The starting design was a 75-residue helical minibinder that lay against a TerB family tellurite resistance protein from a Saprospiraceae bacterium, with its first and third helices forming the interface. All structures and outcomes here are model predictions, and experiments might show something different.

Target sequence: MTQGFEALNDQEFGILKDAIAWITLIIANADGKIDERETEWAQKLTKIRSYNNPSFLNAFYEEVGKEFSDTLDGLMKNLPEDKNEATAMLSGKLEQVNAILPCLDNTVAYELYHSYKSFAKHVAKASGGFLGMMSISTEESLLMELPMIEPISIDEEE

Starting binder sequence: GREEWRRIRDQAEDVMLAFYEAVAKNPPGDEPDAARAYLRELLERLLARLGVPEAVAAQSRRVLEGFLAEMARNQ

Predicted complex (target, then binder):
């Protein structure tokens, strides 16, 4: 099992990996259409993140990248056409993370939770133009906070 | 602390996404050593134009070096 995820079985780890695709689609679908730019951006971001993080997250994103395109394709085939149904389905899938993150070492869970949120933010920024000129819709702004996932906190000062 | 490093990594991701767009518009040639030198120079020109903090520039270079190391293994 990938470093930091030794407490999980393959199905639990698969859910944590698939969450990246679920985040991609819930943000991309927020305006009623999935934008090819947003999905291409997400693909590149999984690659960047295999070098841009602490070692256990780099390894995690390397594993995500192996299946990401296939996972997205499968999800898109089954995604409801209705925007609100699609959001509800993807939100329900993301809720599965809540049973799994607490099984990890708290530092690992904390870093992965915040990695999910920053990933959602970057997907939302894909239509916003070059370097930090953000154009994020109101719905994307709400969803990128990932309200369906319970926050993980850490106390470094004790 | 943790929040500061997360912010640095997020900004470096913005830089590297812009870098990939620049590469798509102006791809390197086929010779491996020249291609890697070109990509390093392209990133340096982008960093200079953007004026990002040194911590962000350093992190962006680390990401590029990871990518270049993968390219070398696949040659």
């Amino acid at each position: 099992m990938t470093q930091g995820f030794e407490a999980l079985n393959d199905q639990e780890f698969g859910i944590l990996k698939d969450a990246i695709a679920w985040i991609t689609l819930i943000i991309a679908n927020a305006d009623g259409k999935i934008d090819e730019r947003e999905t291409e951006w997400a693909q590149k971001l999984t690659k960047i993140r295999s070098y841009n993080n602490p070692s256990f997250l780099n390894a995690f994103y390397e594993e995500v990248g192996k299946e990401f395109s296939d996972t997205l394709d499968g999800l898109m085939k089954n995604l409801p056409e209705d925007k609100n149904e699609a959001t509800a389905m993807l939100s329900g899938k993301l809720e599965q993370v809540n049973a799994i993150l607490p099984c990890l070492d708290n530092t690992v869970a904390y870093e992965l939770y915040h990695s999910y949120k920053s990933f959602a933010k970057h997907v939302a920024k894909a239509s916003g133009g070059f370097l930090g000129m953000m154009s994020i819709s109101t719905e994307e702004s709400l969803l990128m906070e990932l309200p369906m996932i319970e926050p993980i906190s850490i106390d470094e000062e004790e | 602390g943790r929040e500061e490093w997360r912010r640095i990594r997020d900004q470096a991701e913005d830089v590297m996404l812009a870098f990939y767009e620049a590469v798509a518009k102006n791809p390197p040639g086929d010779e491996p050593d020249a291609a890697r030198a070109y990509l390093r120079e392209l990133l340096e020109r982008l960093l200079a134009r953007l004026g990002v903090p040194e911590a962000v520039a350093a992190q962006s270079r680390r990401v590029l070096e990871g990518f270049l190391a993968e390219m070398a293994r696949n040659q």

At the beginning of binder helix 1, Arg2 and Arg6 met the target around Tyr110, Glu111 and His114. Further along, binder Asp10, Glu13 and Asp14 faced target Arg49, His122 and Lys125, while binder Met16, Leu17 and Tyr20 gathered around target Ile48. Helix 3 brought Gln59, Val63 and Glu70 up to target Lys47, Tyr51 and Asn52.

The first round put glutamate in place of Asp14 and aspartate in place of Glu21, both on helix 1, and predicted affinity fell. Asp14 had made a hydrogen bond to target His122 and a salt bridge to Lys125, whereas Glu21 only grazed target Trp41 and Phe130. The variant could not be placed reliably. Both charges were conserved, so side-chain reach may have mattered, but neither substitution could be blamed alone.

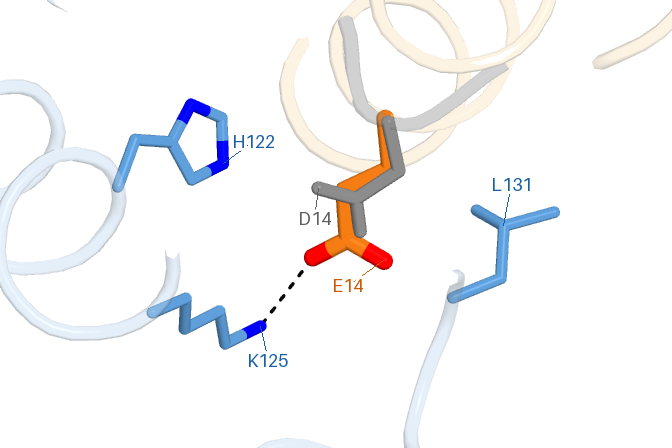
Glutamate (new, orange) in place of binder Asp14 (old, gray), with target His122, Lys125 and Leu131 in blue. These views use one predicted model apiece and draw its polar contacts as dashes; a bond that most other predictions lack is treated as absent in the text.

Leucine in place of Ala22, tried next on the starting design, was predicted to be tolerated. Neither residue made a lasting contact with the target from this part of helix 1, so the extra hydrophobic bulk presumably had nothing to cover. Alanine stayed.

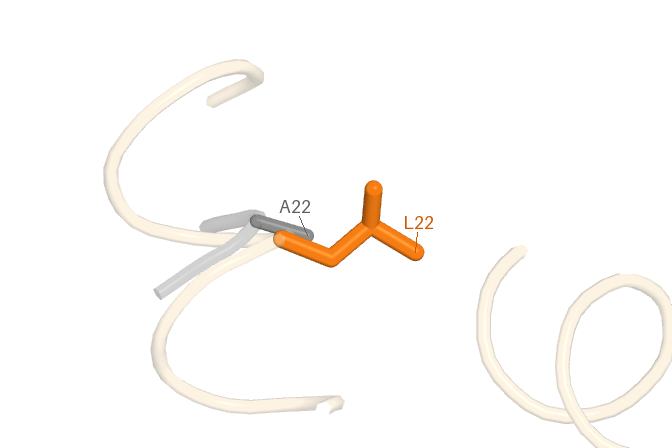
Leucine in place of binder Ala22, with no target residue near enough to draw.

With tyrosine in place of Glu13, the design was less likely to bind, by the model. From the middle of helix 1, the glutamate had rested against target Leu45, Arg49 and His122, forming a salt bridge with Arg49 and a hydrogen bond with Asn52. No dependable binding arrangement emerged for tyrosine, whose neutral ring could not replace the charge pair and may have been too bulky.

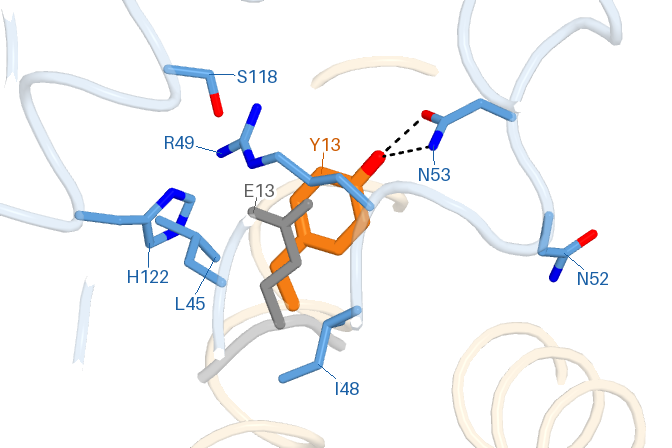
Tyrosine in place of binder Glu13, among target residues including Leu45, Arg49, Asn52 and His122.

Round four, methionine in place of Arg6 on helix 1, left predicted affinity about level and was not carried forward. Arginine had hydrogen-bonded to target Tyr110 and leaned on His114; methionine lay against both, and against Glu111. Binder Glu13 also switched its hydrogen bond from target Asn52 to His122. Packing by a flexible nonpolar chain apparently made up for the lost polar contact.

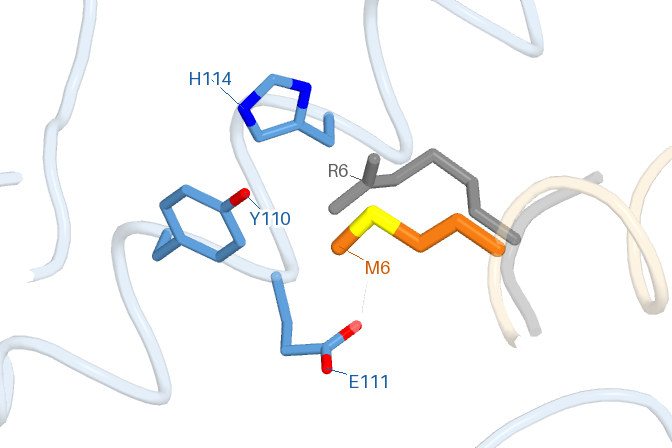
Methionine in place of binder Arg6, beside target Tyr110, Glu111 and His114.

The fifth round combined valine in place of Phe19 on helix 1 with proline in place of Ala48 on helix 2, and predicted affinity rose sharply. Neither position steadily touched the target, before or after. Elsewhere, binder Arg2 and Arg6 gained contacts with target Glu111, and binder Asp14 settled against Lys125. Binder Arg9 lost its bonds to target Asn52 and Glu111, and binder Leu17 left Ile48.

These exchanges did not explain so large a gain. A smaller side chain and a backbone-restricting proline may have changed how the helices sat together, though their separate effects were unknown. The variant with both became the best design so far.

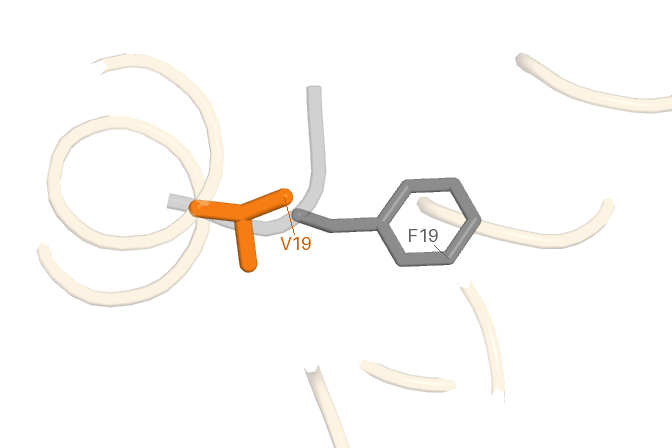
Valine in place of binder Phe19, with no target residue within drawing distance.

On that new background, leucine in place of the binder's Arg49 was predicted to be damaging. This helix 2 arginine had only brushed target Leu131, and leucine found no stable partner. Packing was also lost between binder Asp14 and target Lys125, and between binder Glu70 and target Lys47, which suggested an indirect cost of trading a charged residue for a greasy one.

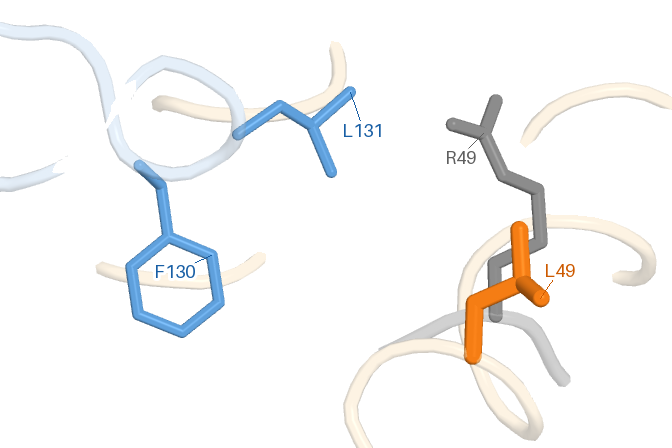
Leucine in place of binder Arg49, near target Phe130 and Leu131.

Aspartate in place of Glu13, in round seven, made little difference to predicted affinity. The shorter acid kept the salt bridge to target Arg49, though it no longer packed against that side chain, and added a hydrogen bond to Asn52. Among other shifts, binder Asp10 gained a hydrogen bond to target Ser118, while binder Arg6 lost its salt bridge to Glu111. Gains and losses seemed to cancel, and the substitution was not adopted in this round.

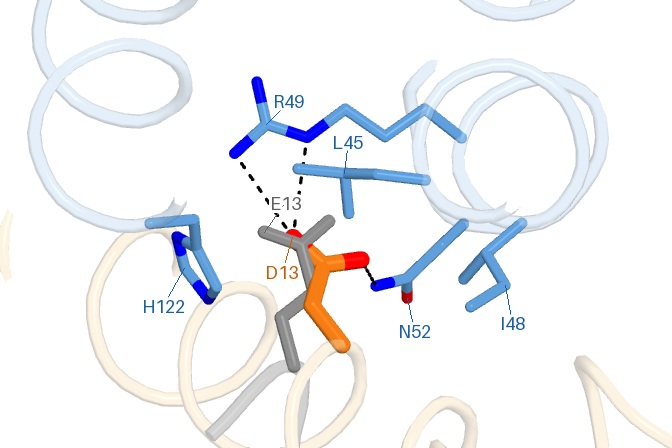
Aspartate in place of binder Glu13, with target Leu45, Ile48, Arg49, Asn52 and His122.

The same shortening on helix 3, aspartate in place of Glu70, was predicted to be tolerated. Aspartate still paired with target Lys47 and also touched and hydrogen-bonded to Tyr51, while binder Phe67 lost its backbone hydrogen bond to that tyrosine. Either acid could evidently reach the flexible lysine, and the best design so far kept glutamate.

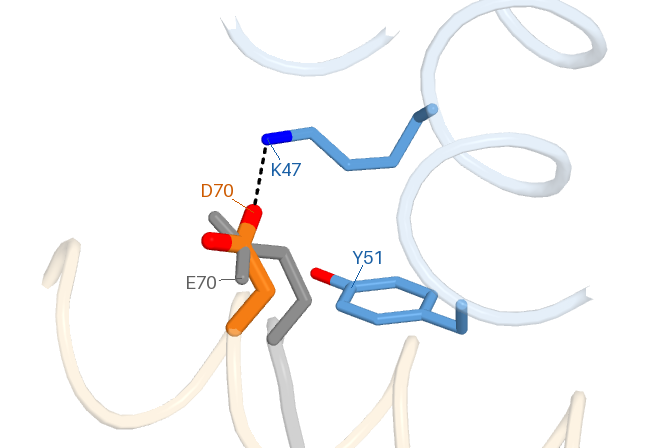
Aspartate in place of binder Glu70, next to target Lys47 and Tyr51.

Glutamine in place of Arg2 lowered predicted affinity in round nine. At the tip of helix 1, arginine had lain against target Tyr110 and Glu111 and formed a salt bridge with the latter. Glutamine scarcely reached Glu111, and binder Arg6 came away from target His114. A polar group without arginine's length and charge appeared insufficient.

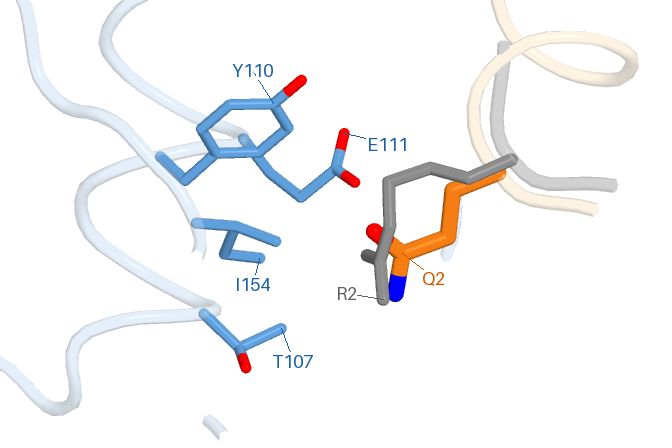
Glutamine in place of binder Arg2, with target Thr107, Tyr110, Glu111 and Ile154.

Round ten paired tyrosine in place of binder Arg49 with lysine in place of Gln59, giving a design less likely to bind, by the model. Tyrosine had no persistent target contact. On helix 3, the glutamine's hydrogen bond to target Asn52 dwindled to a glancing touch from lysine, which can donate hydrogen bonds but, unlike an amide, cannot accept them. Either substitution, or both, could have been responsible.

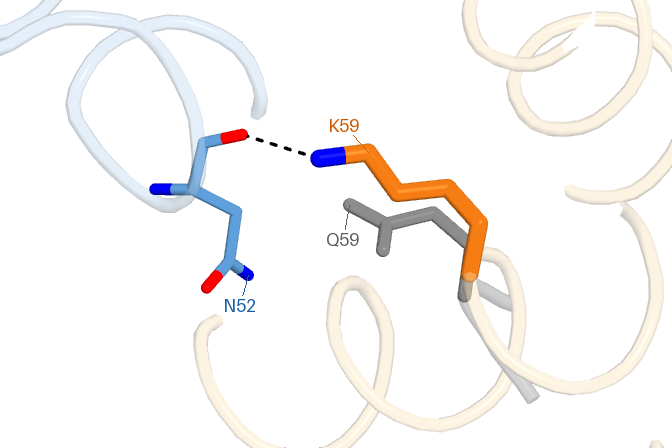
Lysine in place of binder Gln59, beside target Asn52.

Next came leucine in place of Glu13, and predicted affinity fell steeply. Glutamate had both packed into the site around target Leu45 and His122 and paired with target Arg49; with leucine, the complex had no trustworthy arrangement. Hydrophobic contact alone was probably a poor exchange beside a positive charge left without its partner.

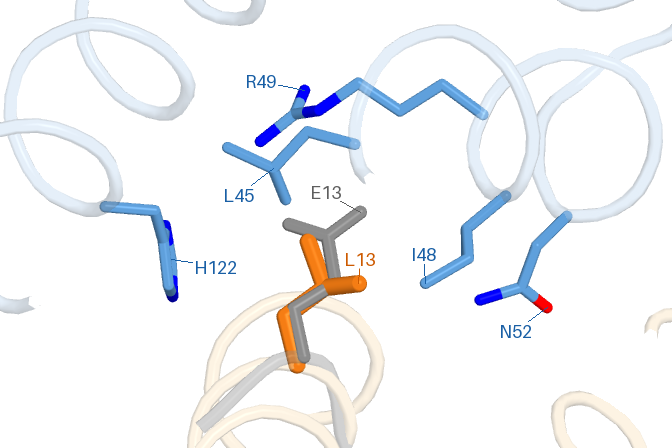
Leucine in place of binder Glu13, among target Leu45, Ile48, Arg49, Asn52 and His122.

Asparagine in place of Arg2 was predicted to be damaging in round twelve. Like glutamine, it gave up the packing against target Tyr110 and the salt bridge to Glu111, keeping only a marginal contact with that acid. The two neutral amides together suggested that this patch preferred a long, positive side chain.

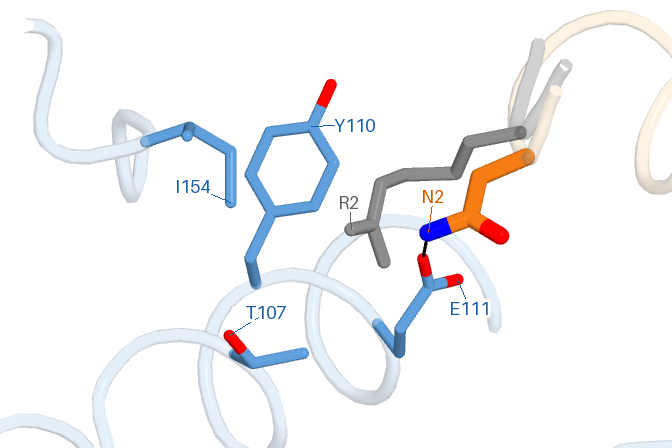
Asparagine in place of binder Arg2, near target Thr107, Tyr110, Glu111 and Ile154.

In round thirteen, isoleucine in place of Phe67 on helix 3 was predicted to be advantageous. A backbone hydrogen bond to target Tyr51 gave way to packing against that residue. On helix 1, Leu17 and Tyr20 closed onto target Ile48 and Arg9 regained its backbone hydrogen bond to target Asn52, although some contacts with target Glu111 and Lys125 were lost. The smaller, branched side chain may have let both helices seat more snugly. Ile67 joined Val19 and Pro48 in the best design so far.

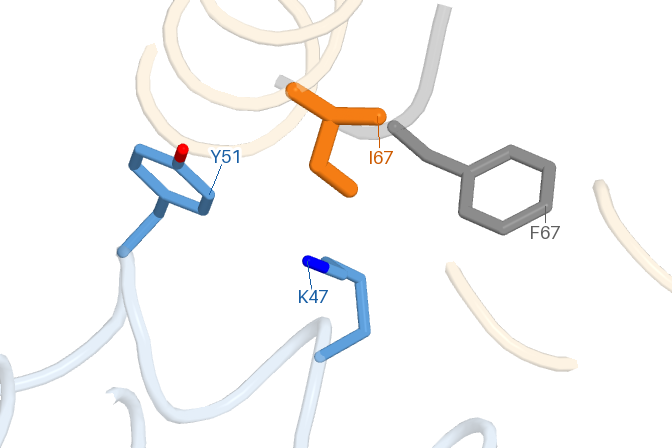
Isoleucine in place of binder Phe67, with target Lys47 and Tyr51.

Lysine in place of Glu13 made that design far less likely to bind, by the model. Glutamate had held a salt bridge to target Arg49 and a hydrogen bond to His122. The lysine variant could not be positioned with confidence, so its contacts were unknown, but repulsion from the target arginine was a reasonable inference.

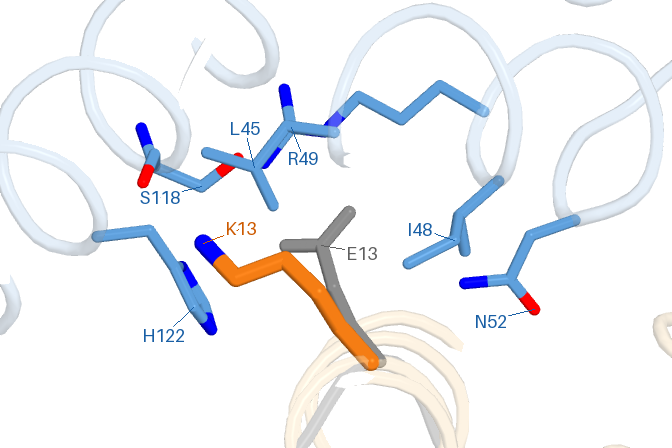
Lysine in place of binder Glu13, laid onto the earlier design's pose, with target residues including Arg49, Asn52 and His122.

Round fifteen returned to aspartate in place of Glu13, now alongside Ile67, and predicted affinity rose. Aspartate kept the salt bridge to target Arg49 and the packing against Leu45 and His122, while the hydrogen bond moved from His122 to Asn52. Binder Asp10 gained one to target Ser118. Both new bonds had also appeared in round seven without a net benefit, so they were not the whole explanation. The backgrounds differed only at position 67, suggesting that isoleucine created a fit that suited the shorter acid. Asp13 was carried forward.

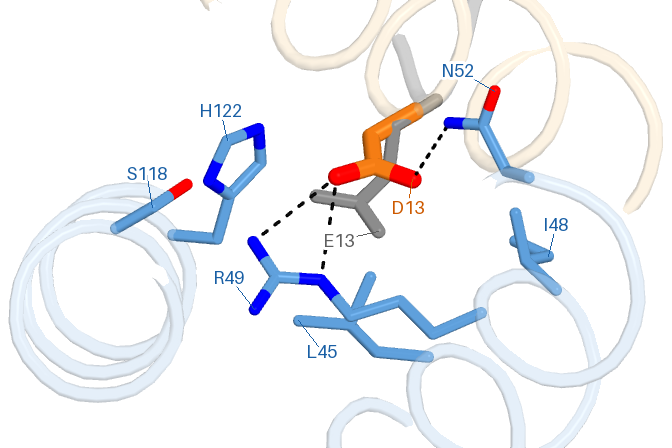
Aspartate in place of binder Glu13, with target residues including Arg49, Asn52, Ser118 and His122.

With lysine in place of Asp10, one turn earlier on helix 1, predicted affinity dropped a long way. Aspartate had made a hydrogen bond to target Ser118 and a backbone hydrogen bond to His122. Lysine still touched His122 but lost both bonds and brought its positive charge close to target Lys121. Repulsion probably compounded the loss of polar contacts.

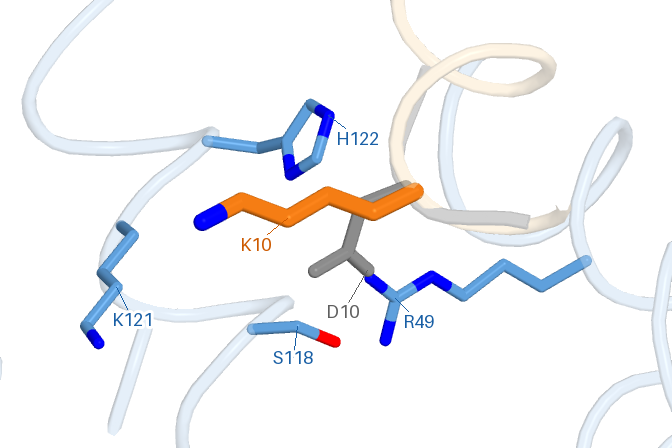
Lysine in place of binder Asp10, among target Arg49, Ser118, Lys121 and His122.

Threonine in place of Asp13, together with leucine in place of Ile67, was predicted to be damaging. Threonine kept the hydrogen bond to target Asn52 and the contact with His122, but lost Leu45 and the salt bridge to Arg49. Leucine still lay against target Tyr51 and also reached Lys47. The missing charge was the likelier cause, given the other results at position 13, but leucine was never tested alone.

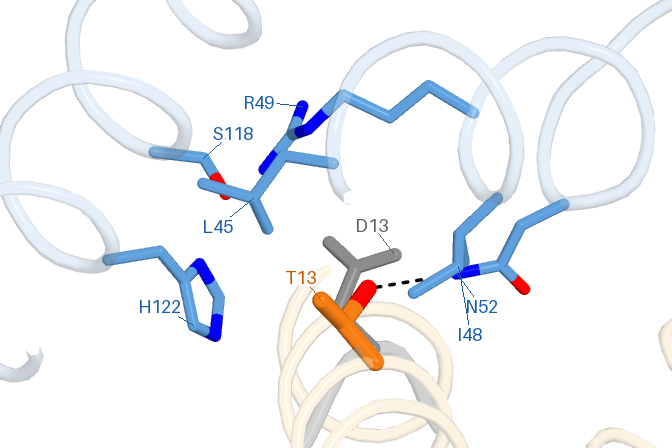
Threonine in place of binder Asp13, with target residues including Leu45, Arg49, Asn52 and His122.

The best design overall was the one from round fifteen, carrying Asp13, Val19, Pro48 and Ile67. By the model, it was far more likely to bind than the starting design, and its interface was predicted with confidence.

Final binder sequence: GREEWRRIRDQADDVMLAVYEAVAKNPPGDEPDAARAYLRELLERLLPRLGVPEAVAAQSRRVLEGILAEMARNQ

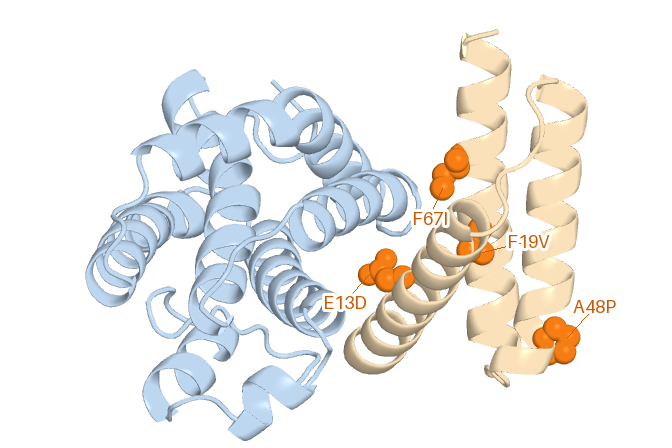
The whole final complex, with the target pale blue, the binder pale orange and the side chains that differ from the start as orange spheres.

Above all, the predictions favored an acidic face on binder helix 1, opposite target Arg49, Lys121, His122 and Lys125. Position 13 needed a carboxylate, with aspartate preferred once Ile67 was present, flanked by Asp10 and Asp14. Binder position 2 favored arginine for target Tyr110 and Glu111, whereas position 6 accepted methionine as well as arginine. Binder Met16, Leu17 and Tyr20, though never varied, supplied the hydrophobic cover for target Ile48.

On helix 3, the model favored isoleucine over phenylalanine at position 67 against target Tyr51, accepted either acid at 70 for target Lys47, and retained the bond from Gln59 to target Asn52. Away from the interface, Val19 and Pro48 were best kept as a pair, and the binder's Arg49 left alone. The substitutions to avoid, by these predictions, were a positive charge at 10 or 13, an uncharged side chain at 13, and a neutral amide at 2.